The target is NrdI from Bacillota, a flavoprotein that helps assemble the metal cofactor of class Ib ribonucleoside-diphosphate reductase.

Target sequence: MIKRRDENMLVVFYSETGNVATFVEKTGLETFEVVTGDETIDQPFVVVTPTTGDGEAPYELTLFLDEHKDYIRGVAASGDLAWGDSYGAAARVIAEEYDVPVIHVFELEGTDEDVTTFVDAVKAL

Starting nanobody, numbered sequentially along the chain like the target: EVQLLESGGGLVQPGGSLRLSCAASGRTDSTRIMGWFRQAPGKGREFVATIYWKAGISYYGDSVKGRFTISRDNSKNTAYLQMNSLRAEDTAVYYCAADARLLSGGRPPGEWDYWGQGTQVTVSS

Predicted complex (target, then binder):
């Protein structure tokens, strides 16, 4: 199973307004949505988070991540450049807390370039 | 166990400033988020500000945005709340809170594990 497994990094996400859901769907990768934080998985993943309010990490997502620390490989965030320093802040919080790289930050639902950059970054992990 | 001690409260005129401190002691590796709540007479506790300890990233309630600044000093295990442009509506007991989970400021006060005893801030002409 050498060819399918190296392309199958799971993308775990939380979505508030649909922007993150739209972005991860565009990637074509396998996705898993965190809804309550009580969900469980047993494989490596990257996480994509929205920017909530002033860039806080969503609580339900952090509950999930705390139970899956050893599986987290990287984090990306949707943000809004109009928020200045808060842009991508949720990704930086997660990156610092779990010692993983920020692999991409993009606006809203992301462009086709954002999708390509994200997928390439995931492959480089 | 974490112990939190607030200081810096007092009486101030409208438009004035105060700086609150919250010194953490004990198992400070259990304080991944610190924050401030306030409680006016006859009301519930209201979210004021939070800071993620490792990332140093902060968030604010709508009623204090632009007027209050939360910060931290790693060497003293202390969080600060700089309160500027104070108004009568800011009169409350201010409580420092902390948690070993990455809570958000929108989570109910009852979900936070560690609390100080509170410090009174009175804004009165």
């Amino acid at each position: 199973m050498i060819k399918r497994r190296d392309e199958n990094m799971l993308v775990v996400f939380y979505s508030e307004t649909g922007n993150v859901a739209t972005f991860v769907e565009k990637t074509g990768l396998e996705t898993f949505e965190v809804v309550t934080g009580d969900e469980t998985i047993d494989q490596p993943f990257v996480v994509v988070t929205p920017t909530t309010g002033d860039g806080e990490a969503p609580y339900e997502l952090t509950l999930f991540l705390d139970e899956h620390k050893d599986y987290i490989r990287g984090v990306a965030a949707s943000g809004d450049l109009a928020w200045g320093d808060s842009y991508g802040a949720a990704a930086r919080v997660i990156a610092e807390e779990y010692d993983v790289p920020v692999i991409h930050v993009f606006e809203l639902e992301g462009t086709d370039e954002d999708v390509t950059t994200f997928v390439d970054a995931v492959k480089a992990l | 166990e974490v112990q939190l001690l607030e200081s810096g409260g007092g009486l101030v005129q409208p438009g004035g400033s105060l700086r609150l401190s919250c010194a953490a002691s004990g198992r400070t590796d259990s304080t991944r988020i610190m924050g401030w709540f306030r409680q006016a007479p006859g009301k519930g506790r209201e979210f004021v500000a939070t800071i993620y300890w490792k990332a140093g990233i902060s968030y604010y309630g709508d009623s204090v945005k632009g007027r209050f600044t939360i910060s931290r000093d790693n060497s003293k295990n202390t969080a600060y709340l700089q309160m500027n442009s104070l108004r009568a509506e800011d009169t409350a007991v201010y409580y420092c809170a902390a948690d070993a989970r990455l809570l958000s400021g929108g989570r109910p006060p009852g979900e936070w594990d560690y609390w100080g005893q509170g410090t009174q801030v009175t804004v009165s002409s």

The site combines a target loop, D54 to P58, with two helical stretches, one carrying Y59, T62 and D66 and the other running from A89 to Y98, with D99 just beyond. All structures and binding effects described here are computed, and none is measured.

In the starting model, the binder's CDR1 residue R32 forms salt bridges with target D66 and E97. CDR2 lies along the A89–Y98 helix and reaches the loop, while CDR3 meets target E56, Y59, T62 and E97. Every mutation is in the binder, and each variant is built on and compared with the running best.

The grip of the I57N variant on the target is predicted to loosen. The CDR2 isoleucine rests against target A89, R92 and V93, whereas asparagine touches only V93. A polar amide is probably a poor match for this largely nonpolar stretch of helix, and I57 stays.

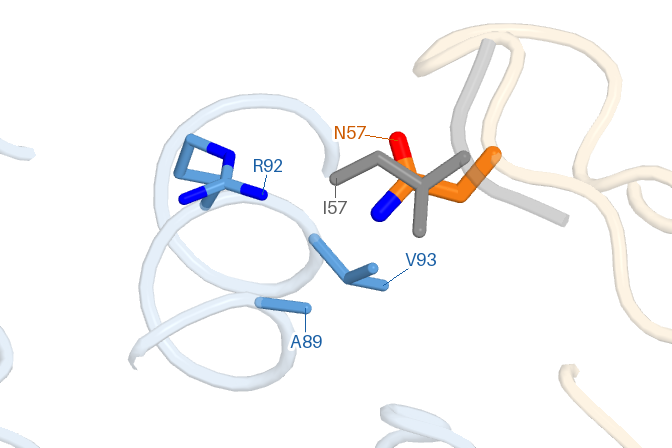
Binder mutation I57N beside target A89, R92 and V93, with the old side chain gray, the new one orange and target residues blue. The close-ups each come from a single predicted structure, whose polar contacts are dashed; the discussion ignores those that don't recur across predictions.

The S104N mutation boosts predicted affinity for the target. Both side chains at this CDR3 position pack against target E56, but asparagine also hydrogen-bonds to the backbone of target A57, as binder Y52 now does too. The longer amide plausibly reaches a backbone group that serine cannot. This variant becomes the running best.

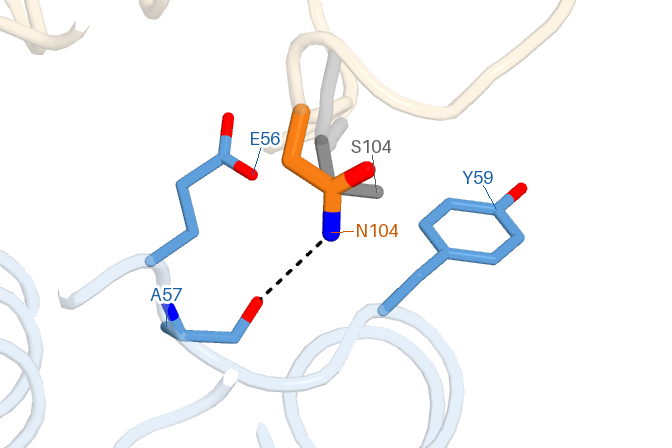
Binder mutation S104N with target E56, A57 and Y59.

When I33T+I57F+L102F+N104S is modeled, the complex is strongly destabilized. No reliable pose emerges, so the new contacts are unknown. The variant removes the amide just gained at 104, puts rings where binder I57 meets target V93 and binder L102 meets target T62 and E97, and alters I33, which has no consistent target contact. No single mutation can be blamed, and none is kept.

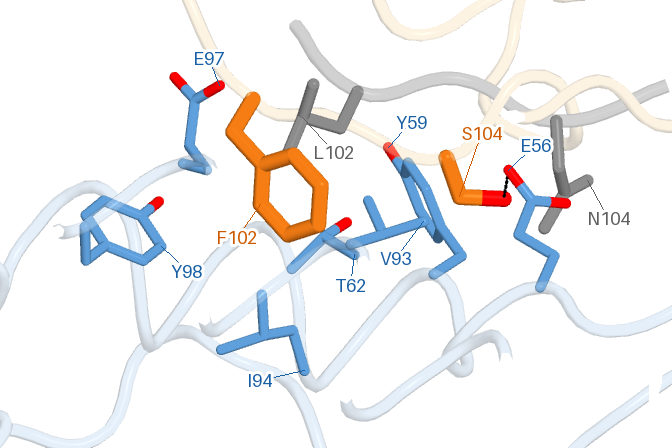
Binder mutations L102F and N104S with target E56, Y59, T62, V93, E97 and Y98.

The modeled grip of the T50N+K54R+G105S+R107V variant tightens. In CDR2, N50 hydrogen-bonds to target E56, which threonine only grazed. R54 keeps lysine's packing on target E96 and E97, and adds hydrogen bonds to their backbone and a salt bridge with D99. In CDR3, S105 supplements glycine's backbone bond to target E56 with one from its hydroxyl, while V107 lies against target Y59 as arginine did.

Binder Y52 also switches its hydrogen bond from target A57 to E56, binder R101 bonds to target Y59, and the backbone of binder L102 bonds to target T62. Surrounding the E56 carboxylate with donors is an attractive explanation, though the credit belongs to the set. All four mutations enter the running best.

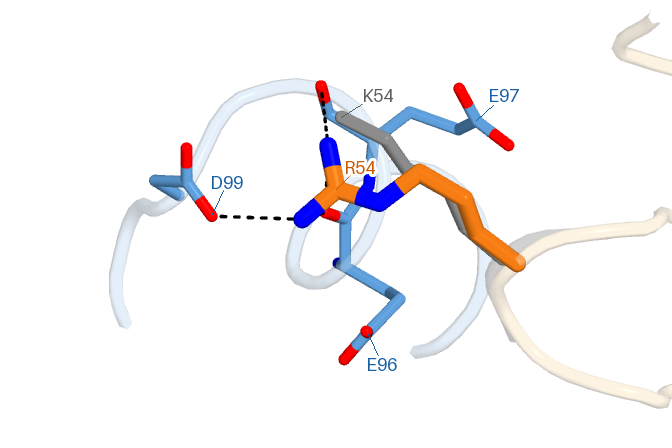
Binder mutation K54R with target E96, E97 and D99.

The Y59L+R101L+L102R+N104V mutations severely compromise predicted affinity, and the variant cannot be placed with confidence. Binder Y59 had covered target D54, G55 and E56 and bonded to the G55 backbone. Its replacement, like those of R101 and N104, removes a hydrogen-bonding side chain, while L102R puts charge into a packing position. Any of these could contribute, and the set is dropped.

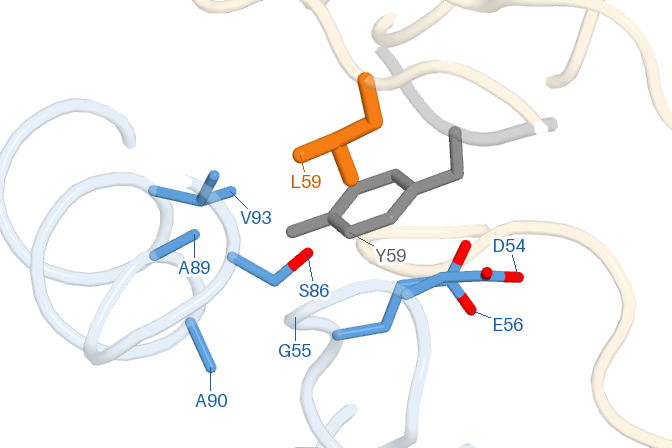
Binder mutation Y59L with target D54, G55, E56, A89 and V93.

When S105E is modeled, the complex is greatly destabilized. The backbone bond to target E56 survives, but the hydroxyl that donated to E56 gives way to a carboxylate pressed against it. Repulsion between like charges is the likely cause, and serine stays.

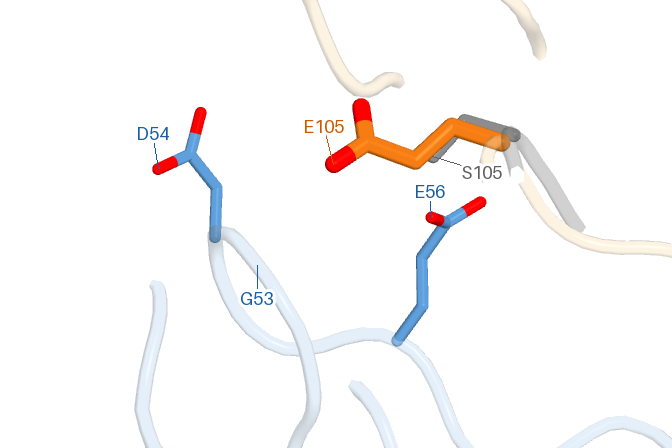
Binder mutation S105E with target G53, D54 and E56.

The grip of the R54Y variant is predicted to loosen sharply. Tyrosine packs on target E97 but gives up arginine's contacts with E96 and D99, and binder R32 loses its links to target D66 and Y98. New bonds from the binder backbone to target E97 and D66 do not compensate. This acidic helix end seems to prefer a positive side chain, and R54 is retained.

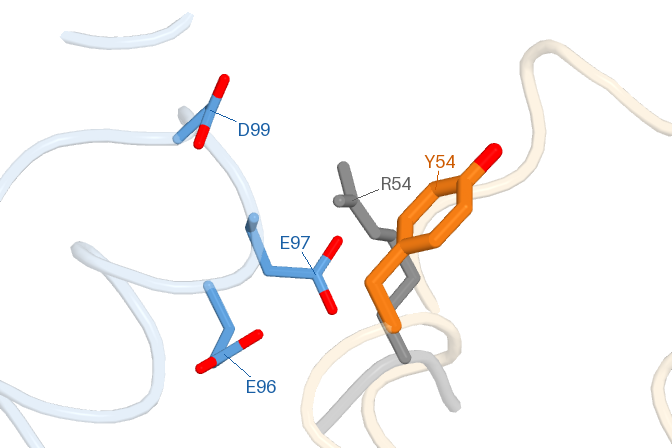
Binder mutation R54Y with target E96, E97 and D99.

The R54K+N104S+S105G+V107R mutations compromise computed affinity. They restore the starting sequence everywhere except N50. Lysine merely packs on target E96, position 104 loses its bond to the target A57 backbone, and position 105 loses its hydroxyl bond to E56. Position 107 still touches target Y59, but binder R101 no longer bonds to it. The thinner hydrogen bonding may explain the decline, and the reversions are discarded.

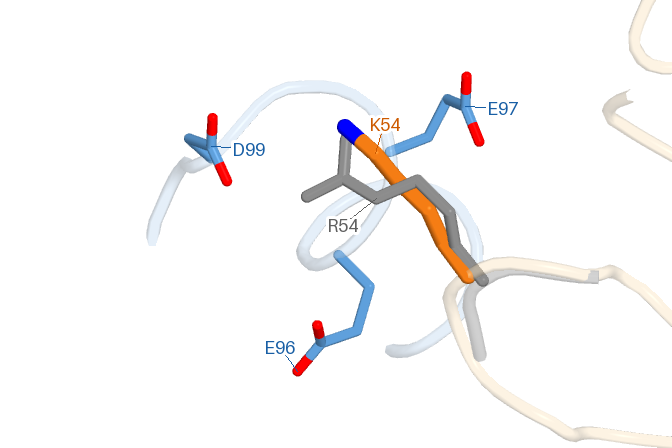
Binder mutation R54K, from the combined variant, with target E96, E97 and D99.

When A55L is modeled, the complex is badly destabilized and has no dependable pose. This CDR2 alanine sits against target V93 and E96. There is probably room for a methyl group and little more, so a leucine would push the loop off the helix. Alanine stays.

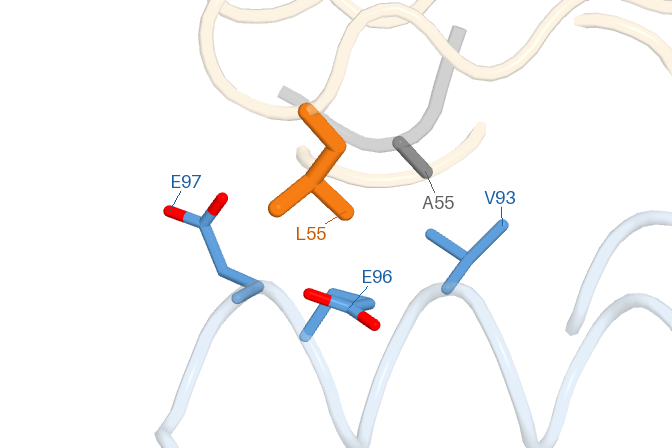
Binder mutation A55L with target V93, E96 and E97.

The predicted grip of the R54E variant loosens drastically, and no convincing arrangement of the partners is found. Glutamate would bring negative charge to target E96, E97 and D99, and it cannot donate the hydrogen bonds that arginine makes to the backbone there. The running best is unchanged.

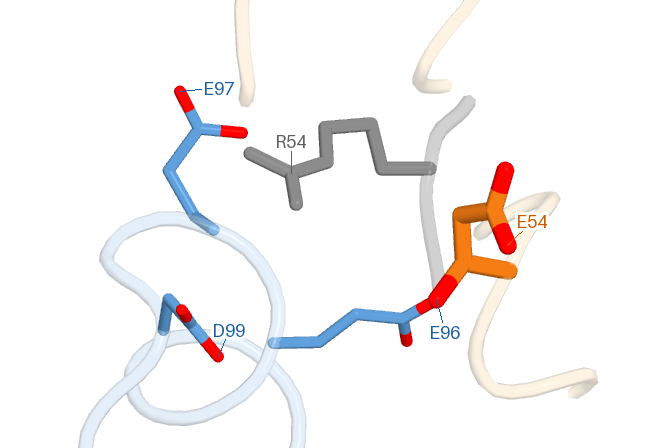
Binder mutation R54E with target E96, E97 and D99.

The R54K mutation, made alone, essentially spares predicted affinity. Lysine packs on target E96 and E97 and bonds to the E96 backbone. The D99 salt bridge and the E97 backbone bond disappear, as does the bond from binder R101 to target Y59, at little apparent cost. Positive charge on a long side chain thus seems to matter more than arginine's particular contacts, and the decline in the combined reversion probably involves its CDR3 changes. The running best keeps R54.

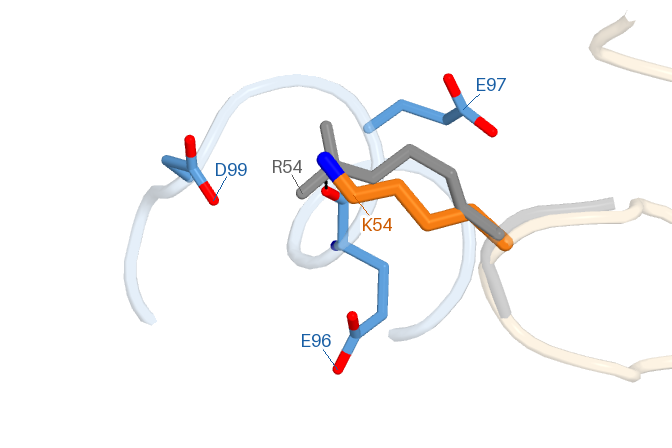
Binder mutation R54K with target E96, E97 and D99.

When L102F is modeled, the complex is destabilized. Leucine packs among target T62, E97 and Y98. Phenylalanine keeps those neighbors, extends to D66, V93 and I94, and gains a backbone bond to D66. Binder R101 again lets go of target Y59, but that cost little with R54K, so the contacts do not explain the result. The ring may simply fit less comfortably, and leucine stays.

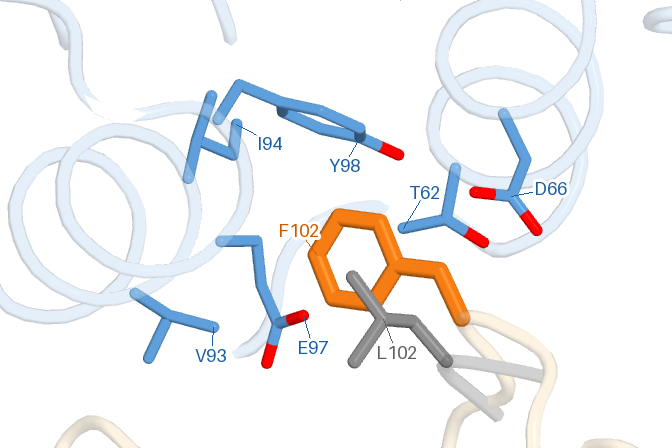
Binder mutation L102F with target T62, D66, V93, I94, E97 and Y98.

The grip of the N104W variant is expected to loosen greatly. The indole spreads over target E56, A57, T62, A90 and V93, but the hydrogen bond to the A57 backbone is gone, and binder N50 and Y52 both lose their bonds to E56. The extra bulk appears to disrupt a polar network worth more than the added packing, so N104 remains.

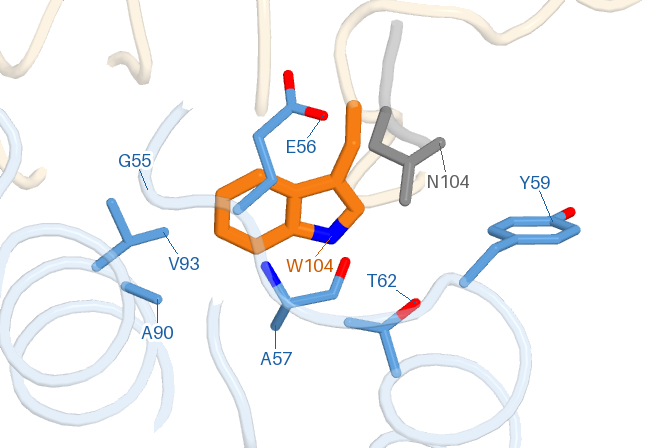
Binder mutation N104W with target E56, A57, T62, A90 and V93.

The I57D+Y59Q+L102V+N104T mutations heavily compromise modeled affinity and leave the binder's position uncertain. They put a charge beside target A89 and V93, remove the ring covering the target loop, and shorten the side chains that reach target Y98 and the A57 backbone. Their effects cannot be separated, and none is carried forward.

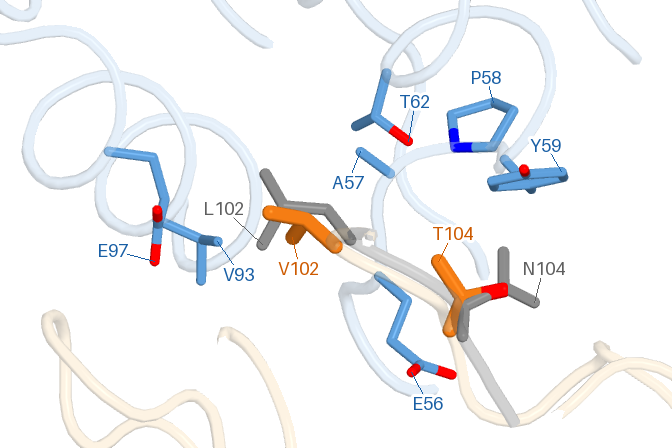
Binder mutations L102V and N104T, overlaid on the running best's pose, with target E56, A57, Y59, T62, V93 and E97.

When R32N+N50K+Y52L+R54N is modeled, the complex is strongly destabilized. The binder shifts, and neither new asparagine holds a steady contact, so the salt bridges to target D66, E97 and D99 vanish. K50 pairs with target E56, but L52 leaves E56 and V93 for E97, and binder Y59 loses its bond to the target G55 backbone. Removing both arginines from such an acidic surface is a plausible cause, though not an isolated one. The set is dropped.

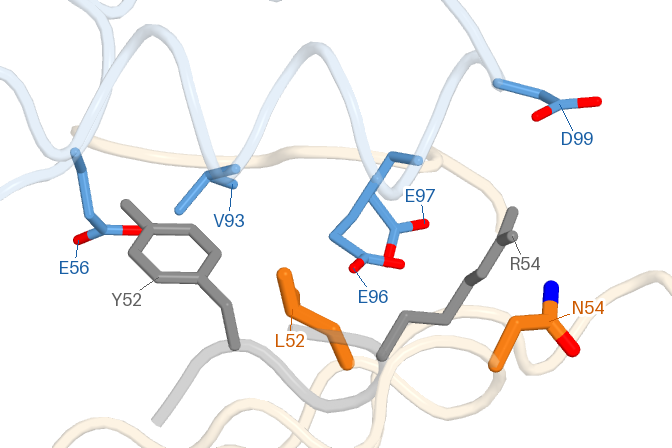
Binder mutations R54N and Y52L with target E56, V93, E96, E97 and D99.

The computed grip of the L102Y variant loosens severely, with no trustworthy pose to inspect. The space leucine occupies among target T62, E97 and Y98 already suits phenylalanine less well, and an added hydroxyl may worsen the crowding or lack a partner. Leucine is retained.

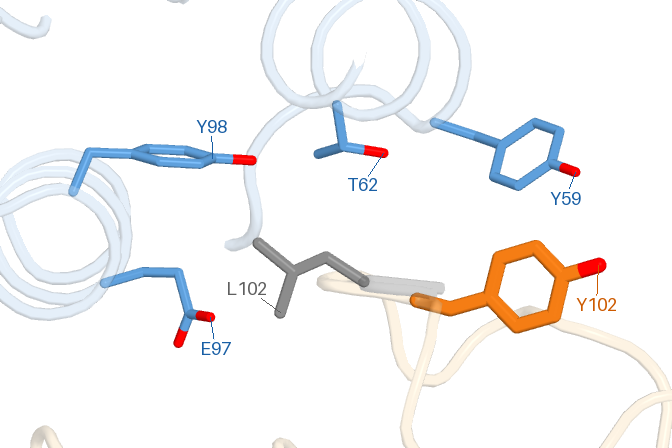
Binder mutation L102Y with target Y59, T62, E97 and Y98.

The L102A mutation sharply compromises predicted affinity and likewise yields no settled pose. A methyl group presumably cannot fill the space between target T62, E97 and Y98. Taken with the aromatic variants, this suggests a spot sized for leucine, which stays.

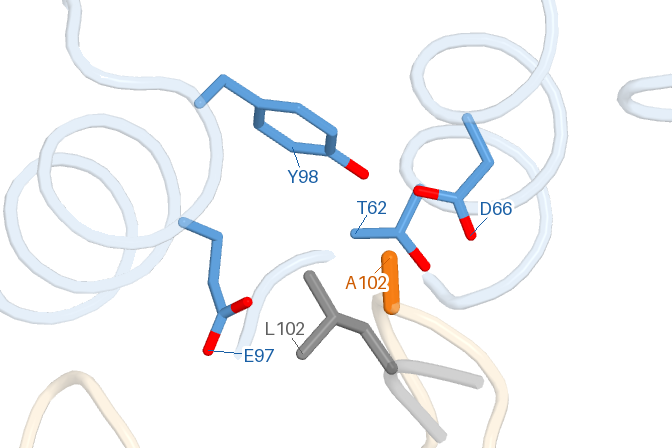
Binder mutation L102A, overlaid on the running best's pose, with target T62, D66, E97 and Y98.

The best design overall is the starting nanobody with T50N+K54R+S104N+G105S+R107V. It is predicted to bind far better than the start, although confidence in its modeled interface is only moderate.

Final sequence: EVQLLESGGGLVQPGGSLRLSCAASGRTDSTRIMGWFRQAPGKGREFVANIYWRAGISYYGDSVKGRFTISRDNSKNTAYLQMNSLRAEDTAVYYCAADARLLNSGVPPGEWDYWGQGTQVTVSS

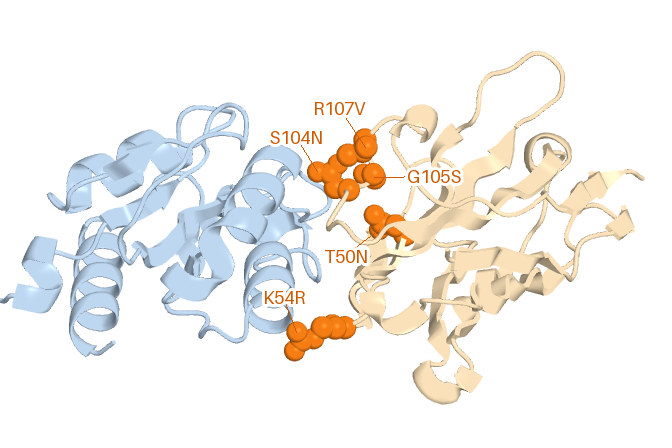
The whole final complex, with the target pale blue, the binder pale orange and the side chains that differ from the start as orange spheres.

For this target, the predictions favor compact, neutral hydrogen-bonding groups around its E56–A57 loop segment. Binder N104 has the clearest support, since it improves the design on its own. Binder N50, Y52 and S105 all bond to target E56, and binder Y59 covers the adjoining loop, though their individual benefits are not isolated.

At the acidic helix end, the models favor arginine or lysine at binder 54, with binder R32 pairing with target D66 and E97 nearby. Along the helices they favor closely sized nonpolar side chains: alanine at binder 55, isoleucine at 57 and leucine at 102. The features to avoid are carboxylates at binder 54 or 105, loss of positive charge at 54, a polar amide at 57, added bulk at 55 or 104, and either a ring or a much smaller side chain at 102. Touching more of this target does not by itself improve predicted binding.